# Mutating a minibinder against 8-oxo-dGTP diphosphatase

The target is 8-oxo-dGTP diphosphatase from Alphaproteobacteria.

Target sequence: MLKAEPFGGAKLAALHHGHVLVYRRDDIPTIPFPGCIDLPGGGREGTESPVQCALRELHEEFGLDLPPARIIYARSYPNSHDTPLPSHFLALHLEAADIPAIRFGSEGCDPTLMPVTQFLAHPQAIPHLQQRLAACLATLNYTVS

Starting binder: MSDPRRLPNAAVVIKMLVEVGFGVEQIVRIFRGLLPGEEAEVRSMAERFMRELRERREREARQ

Predicted structure:
């Protein structure tokens, strides 16, 4: 049994035809990035891999149960917030049939599929996620129009 | 056997489908199997979100 490398958490760009799945964080002044536009994801639980972490969070937050084979991009980043553990940024394509299966959970609000160009320029989107999404889209040679 | 959250969750999904460019009739077809007997409500929601999207884009174009 191979041990997973340590990491703090994973974020997921779930993409559909130039749009990305987002939600708005609770506007609570004591949490990081209150009221900001966020991507599915969160902190590692147990011994899960980065792929398992991202897909578990997608399931918890949006009710989607997608297999690991759907992941098309994965990259590790140093954590930018006082912890030495890396963060992972992953991406998958949502198919049209996945969208009606969405069941948004109780954390946060305003779930939507936002144009990637809007997310990348949005004054309330989490800045390091804007940077990571831009790098992901460039690597995938993704058309954003 | 209805789920008391079916219509509020449908609104979330319909709004997403409108955002990505689905038309009212496409949305109605998708939900015909998912929410049988609710076609009028699905159509009403899709039409409302389509108007809201148009109005938002017009406001943004003026600013």
């Amino acid at each position: 049994m191979l041990k997973a490398e340590p990491f703090g958490g994973a974020k997921l760009a779930a993409l559909h035809h130039g749009h990305v799945l987002v939600y708005r964080r609770d506007d609570i002044p004591t949490i990081p990035f209150p009221g900001c536009i966020d991507l599915p994801g969160g902190g590692r639980e147990g011994t899960e891999s980065p792929v398992q972490c991202a897909l578990r969070e997608l399931h918890e937050e949006f009710g989607l149960d997608l297999p690991p084979a759907r992941i098309i991009y994965a990259r590790s980043y140093p954590n930018s917030h006082d912890t030495p553990l890396p963060s992972h940024f992953l991406a998958l394509h949502l198919e049209a049939a996945d969208i009606p299966a969405i069941r948004f959970g109780s954390e946060g609000c305003d779930p939507t599929l936002m144009p990637v160009t809007q997310f990348l320029a949005h004054p309330q989107a989490i800045p390091h996620l804007q940077q990571r999404l831009a790098a992901c889209l460039a690597t995938l040679n993704y058309t954003v129009s | 056997m209805s789920d008391p959250r079916r219509l509020p969750n449908a609104a979330v999904v319909i709004k997403m489908l409108v955002e990505v460019g689905f038309g009212v009739e496409q949305i109605v077809r998708i939900f015909r199997g998912l929410l049988p007997g609710e076609e009028a409500e699905v159509r009403s929601m899709a039409e409302r979100f389509m108007r809201e999207l148009r109005e938002r884009r017009e406001r943004e174009a003026r600013q």

All structures and binding effects here were computed, and only experiments could confirm them.

## F22Y

The first design, F22Y, was predicted to improve binding. Phe22, in a binder loop, only grazed the target's His16 and Ala96, and Tyr22 did the same. The added hydroxyl may suit a partly exposed spot, but the contacts did not explain the gain. This design became the baseline.

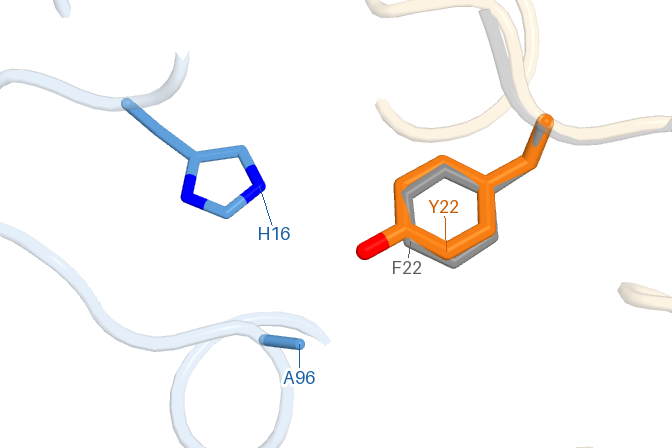
F22Y near target His16 and Ala96, with the old side chain in gray, the new one in orange and target residues in blue. Here and below, any dashes link polar atoms that lie close in one sampled model; the text goes by what most predictions agree on, which may be fewer bonds.

## M16I

With M16I, computed binding went down sharply. Met16, on the binder's first helix, had nestled among the target's Leu21, Ile102, Pro111, Thr112 and Leu113, whereas the mutant could not be placed reliably on the target. Isoleucine is also hydrophobic, but it is shorter and branches next to the backbone, so it probably could not fill this pocket as flexible methionine did.

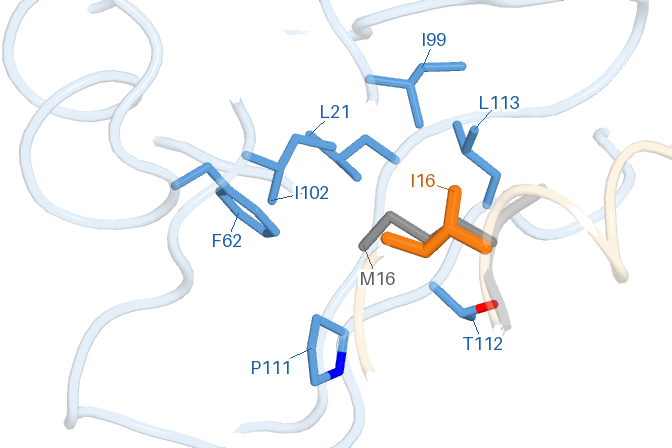
M16I with target Leu21, Phe62, Ile99, Ile102, Pro111, Thr112 and Leu113.

## I30L

The calculation favored I30L, on the binder's second helix. Ile30 had rested against the target's Pro100, while Leu30 reached Ala96 instead. Elsewhere, binder Val13 picked up target Ile102, and binder Glu19 lost its backbone hydrogen bond to target His19. Leucine branches farther from the backbone, which plausibly helped it reach Ala96. The baseline now carried F22Y and I30L.

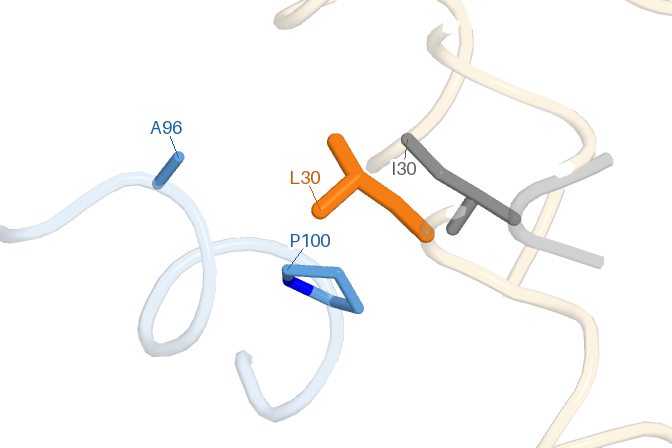
I30L beside target Ala96 and Pro100.

## V20L

V20L was computed to be unfavorable, so Val20 stayed. At this first-helix position, both side chains lay against the target's His19 and Leu113. However, binder Met16 lost touch with target Leu21 and Pro111, while binder Asn9 and Val12 gained contacts with target Phe104. The longer side chain may have nudged the helix and loosened the seating of Met16.

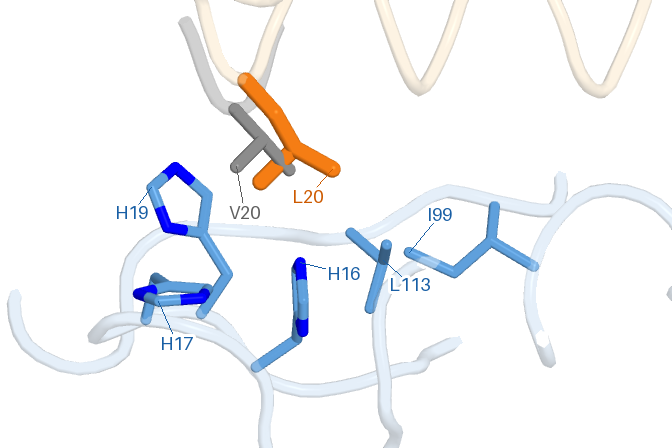
V20L with target His16, His17, His19, Ile99 and Leu113.

## V20F

V20F was predicted to impair binding severely. Where valine had fitted against the target's His19 and Leu113, phenylalanine left the binder without a dependable modelled position. Taken with the leucine result, this suggested a site with little room to spare.

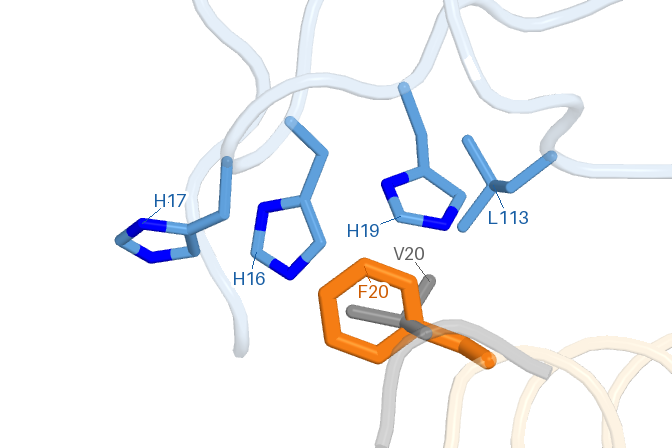
V20F with target His16, His17, His19 and Leu113.

## L30V

Computed binding fell with L30V, and the baseline kept leucine. Val30 gave up the target's Ala96 for Pro100, which binder Phe31 stopped touching. Binder Val12 gained contact with target Pro111 and the Glu19 backbone hydrogen bond returned, but these did not compensate. Valine was probably too short to reach Ala96.

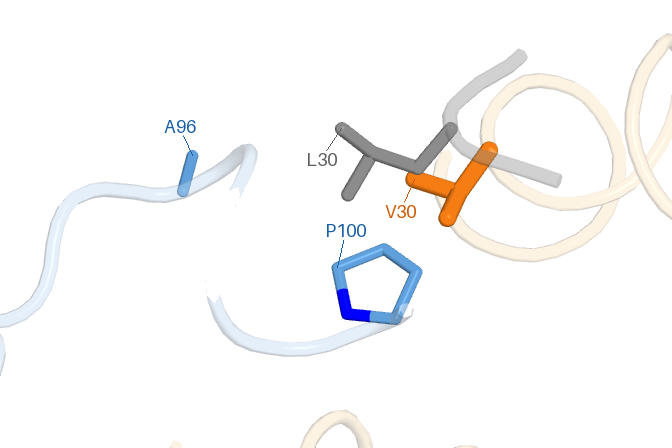
L30V beside target Ala96 and Pro100.

## E19Q

E19Q left computed binding essentially unchanged and was not carried forward. Glu19, on the first helix, had only brushed the target's His19, Thr112 and Leu113, whereas Gln19 formed a hydrogen bond to Thr112. A hydrogen bond at an interface edge competes with water, which may be why this one brought no clear benefit.

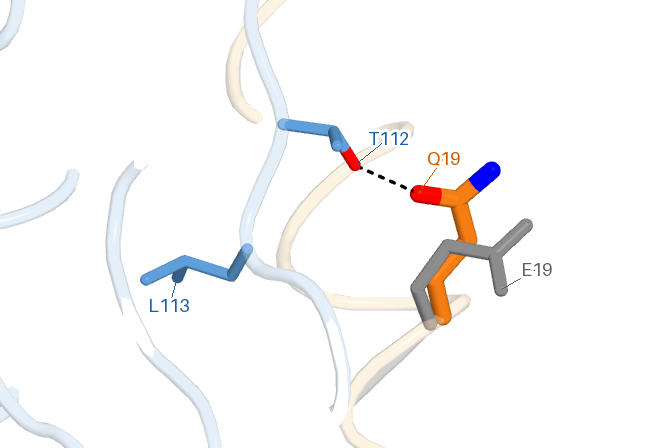
E19Q near target Thr112 and Leu113.

## V13L

The calculation was indifferent to V13L, so Val13 remained. Valine had contacted the target's Ile99, Pro100 and Ile102 from the first helix, and leucine traded Ile99 for Phe104. Binder Asn9 and Val12 also met Phe104, but Asn9 lost target Arg103 and Met16 lost target Leu21. The gains and losses appeared to cancel.

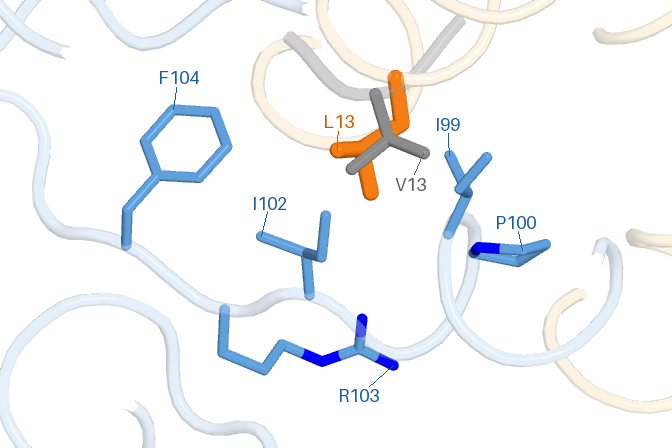
V13L with target Ile99, Pro100, Ile102, Arg103 and Phe104.

## L17E

L17E was strongly disfavored by the calculation. Leu17, on the first helix, had covered the target's Ile99, and with glutamate there the model found no convincing bound arrangement. A carboxylate against a hydrocarbon side chain would shed water without gaining a polar partner, a likely reason for the drop.

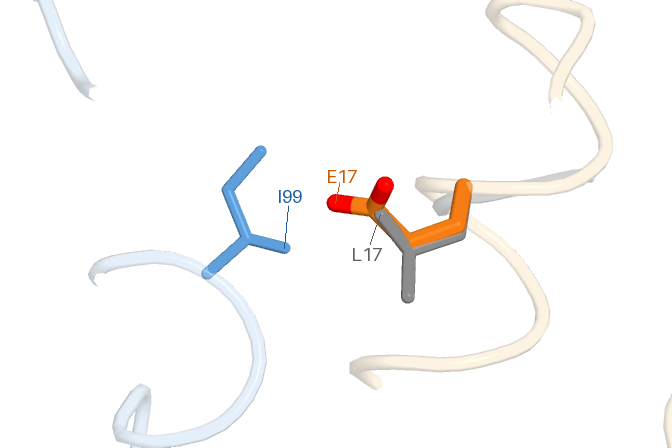
L17E laid onto the baseline's pose, next to target Ile99.

## F31G

Computed binding went up with F31G. Phe31, on the second helix, had leaned on the target's Pro100, while Gly31 made no lasting contact. Binder Val12 regained target Pro111 and Glu19 recovered its backbone hydrogen bond to target His19, although Val13 lost target Ile102.

Glycine usually destabilizes helices, and this mutation removed a hydrophobic contact, so the gain was not an obvious one. Losing the ring may have let the first helix settle differently. F31G joined F22Y and I30L in the baseline.

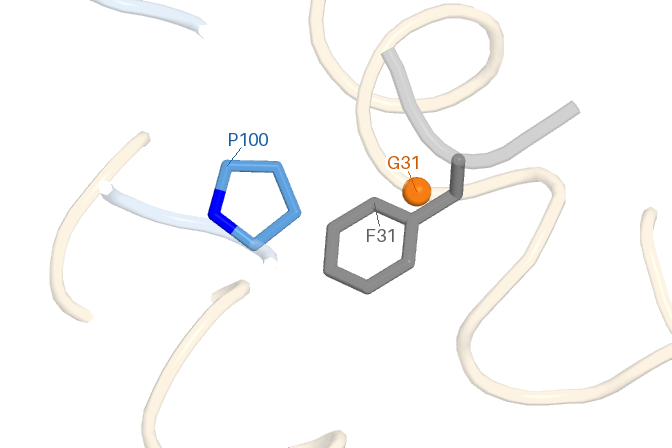
F31G beside target Pro100.

## V13T

V13T made no appreciable difference to predicted binding and was not kept. Thr13 retained valine's contacts with the target's Ile99 and Pro100 and added Ile102. Binder Asn9 moved its hydrogen bond from the backbone of target Ile102 to that of Phe104, and Met16 gained target Ile99. Threonine has nearly the shape of valine, and the site apparently tolerated its hydroxyl.

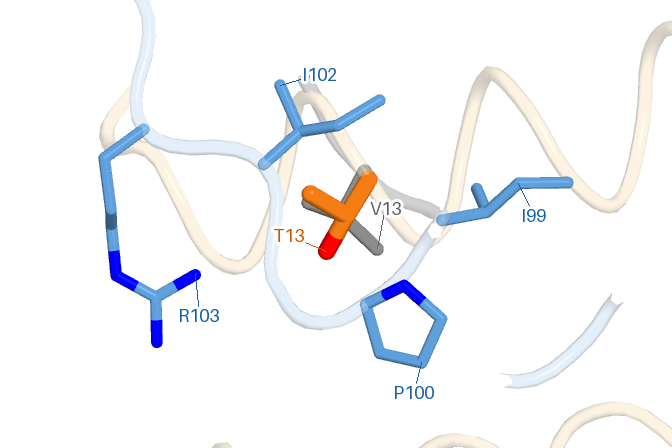
V13T with target Ile99, Pro100, Ile102 and Arg103.

## L30M

Computed binding held steady with L30M, and the baseline did not change. Methionine touched the target's Ala96 just as leucine had, though binder Leu34 lost contact with target Pro100. Either hydrophobic side chain seemed long enough for this site.

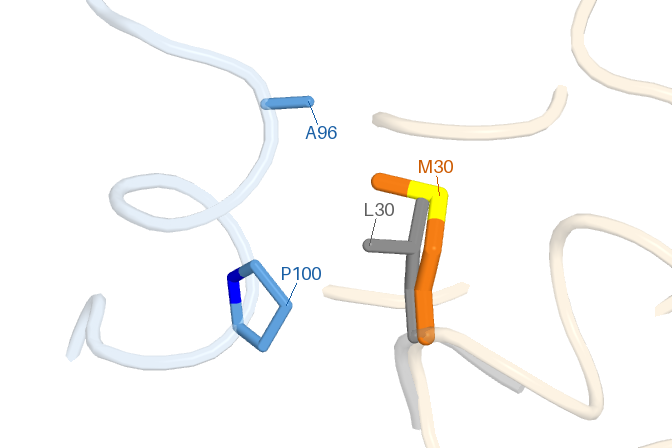
L30M beside target Ala96 and Pro100.

## L30I

L30I, which restored the starting residue, was computed to be about neutral, so Leu30 stayed. Ile30 now kept leucine's contact with the target's Ala96 and also touched Pro100. Earlier, with Phe31 present, isoleucine had missed Ala96 and fared less well than leucine. Reaching Ala96 may therefore matter more than which side chain does it, and that reach seemed to depend on the neighboring residue.

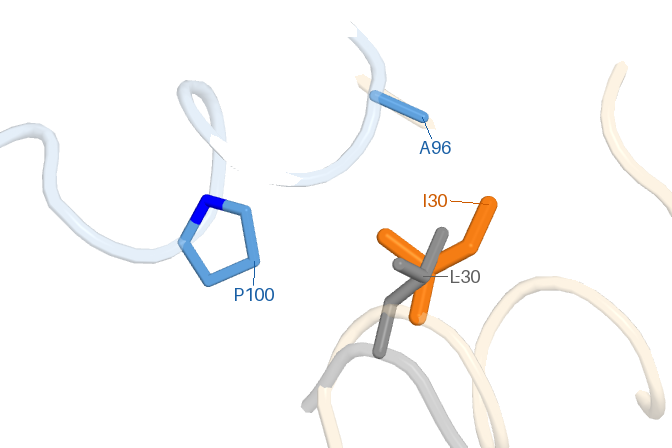
L30I beside target Ala96 and Pro100.

## L17M

L17M was neither favored nor disfavored by the calculation and was not adopted. Met17 preserved leucine's contact with the target's Ile99, and binder Tyr22 gained one with target His17. Unlike glutamate, methionine kept this patch nonpolar, which probably explained why it was tolerated.

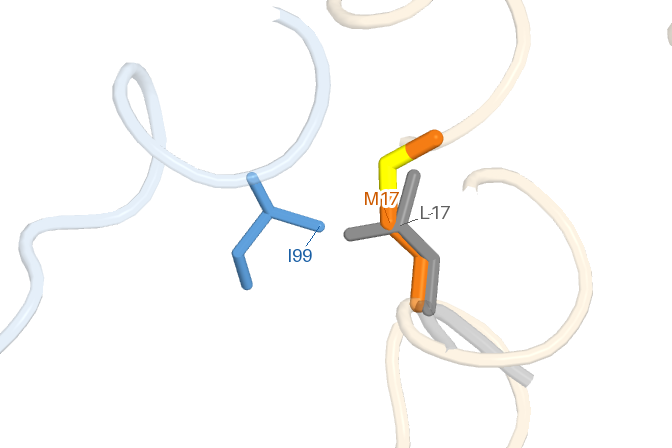
L17M next to target Ile99.

## L17I

L17I was predicted to impair binding, leaving Leu17 in place. Isoleucine still touched the target's Ile99, so the contacts alone did not account for the loss. Unlike leucine and methionine, it branches at the beta carbon, which may have fitted this helical position less comfortably.

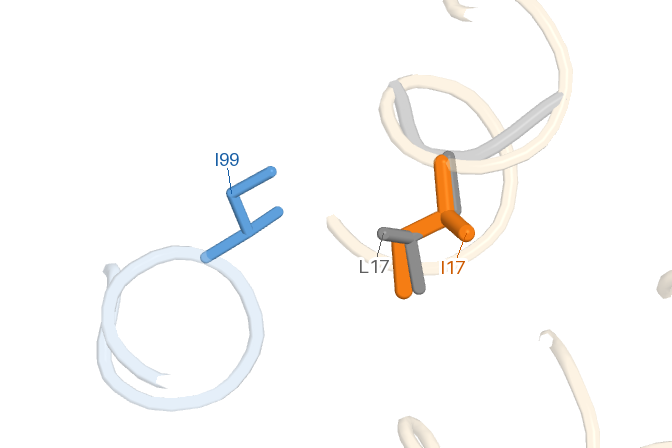
L17I next to target Ile99.

## M16W

M16W was computed to be highly unfavorable and was discarded. Trp16 kept methionine's contacts with the target's Ile102, Pro111, Thr112 and Leu113 but missed Leu21. Binder Asn9 lost both its hydrogen bond to the target's Ile102 backbone and its contact with Arg103, and Val12 lost target Pro111.

New contacts from binder Leu7 to target Arg103 and from Tyr22 to target His16 did not make up the difference. The rigid indole was probably too bulky to enter the pocket fully and displaced the helix.

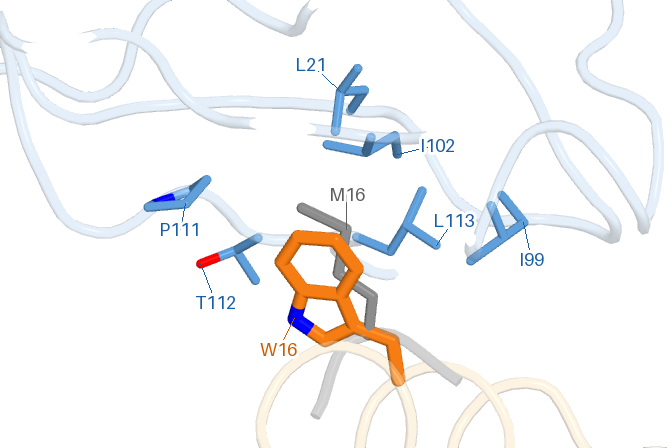
M16W with target Leu21, Ile99, Ile102, Pro111, Thr112 and Leu113.

## The resulting design

The best design combined F22Y, I30L and F31G. Its predicted binding was far better than that of the starting binder, and its interface was modelled with confidence.

Final binder: MSDPRRLPNAAVVIKMLVEVGYGVEQIVRLGRGLLPGEEAEVRSMAERFMRELRERREREARQ

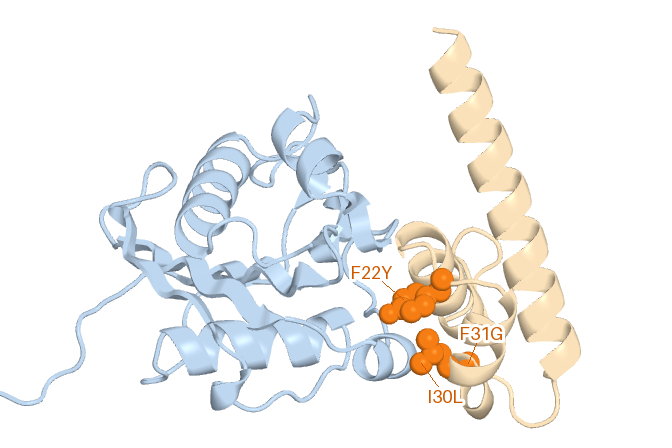
The final complex, with the target in pale blue, the binder in pale orange and side chains that differ from the start as orange spheres.

## What this target wants from a binder

The predictions favored a largely hydrophobic first helix centered on Met16, whose long, flexible side chain sat among the target's Leu21, Ile102, Pro111, Thr112 and Leu113. Binder position 17 needed a nonpolar residue without beta branching, leucine or methionine, over target Ile99. Position 20 did best with compact valine, which in the final model met target His16, His17, His19 and Leu113.

Binder positions 13 and 19 were more forgiving, accepting leucine or threonine at the former and glutamine at the latter. Asn9, hydrogen-bonded to the target's Ile102 backbone, and Val12, against target Pro111, also contributed contacts but were never mutated.

Beyond that helix, the calculations preferred tyrosine at binder position 22, which in the final model formed a hydrogen bond to target His16. They also favored a hydrophobic residue at 30 able to reach target Ala96, and glycine over phenylalanine at 31, with binder Leu34 covering target Pro100.

The mutations to avoid, by these predictions, were isoleucine or tryptophan at 16, glutamate or isoleucine at 17, leucine or phenylalanine at 20, and valine at 30.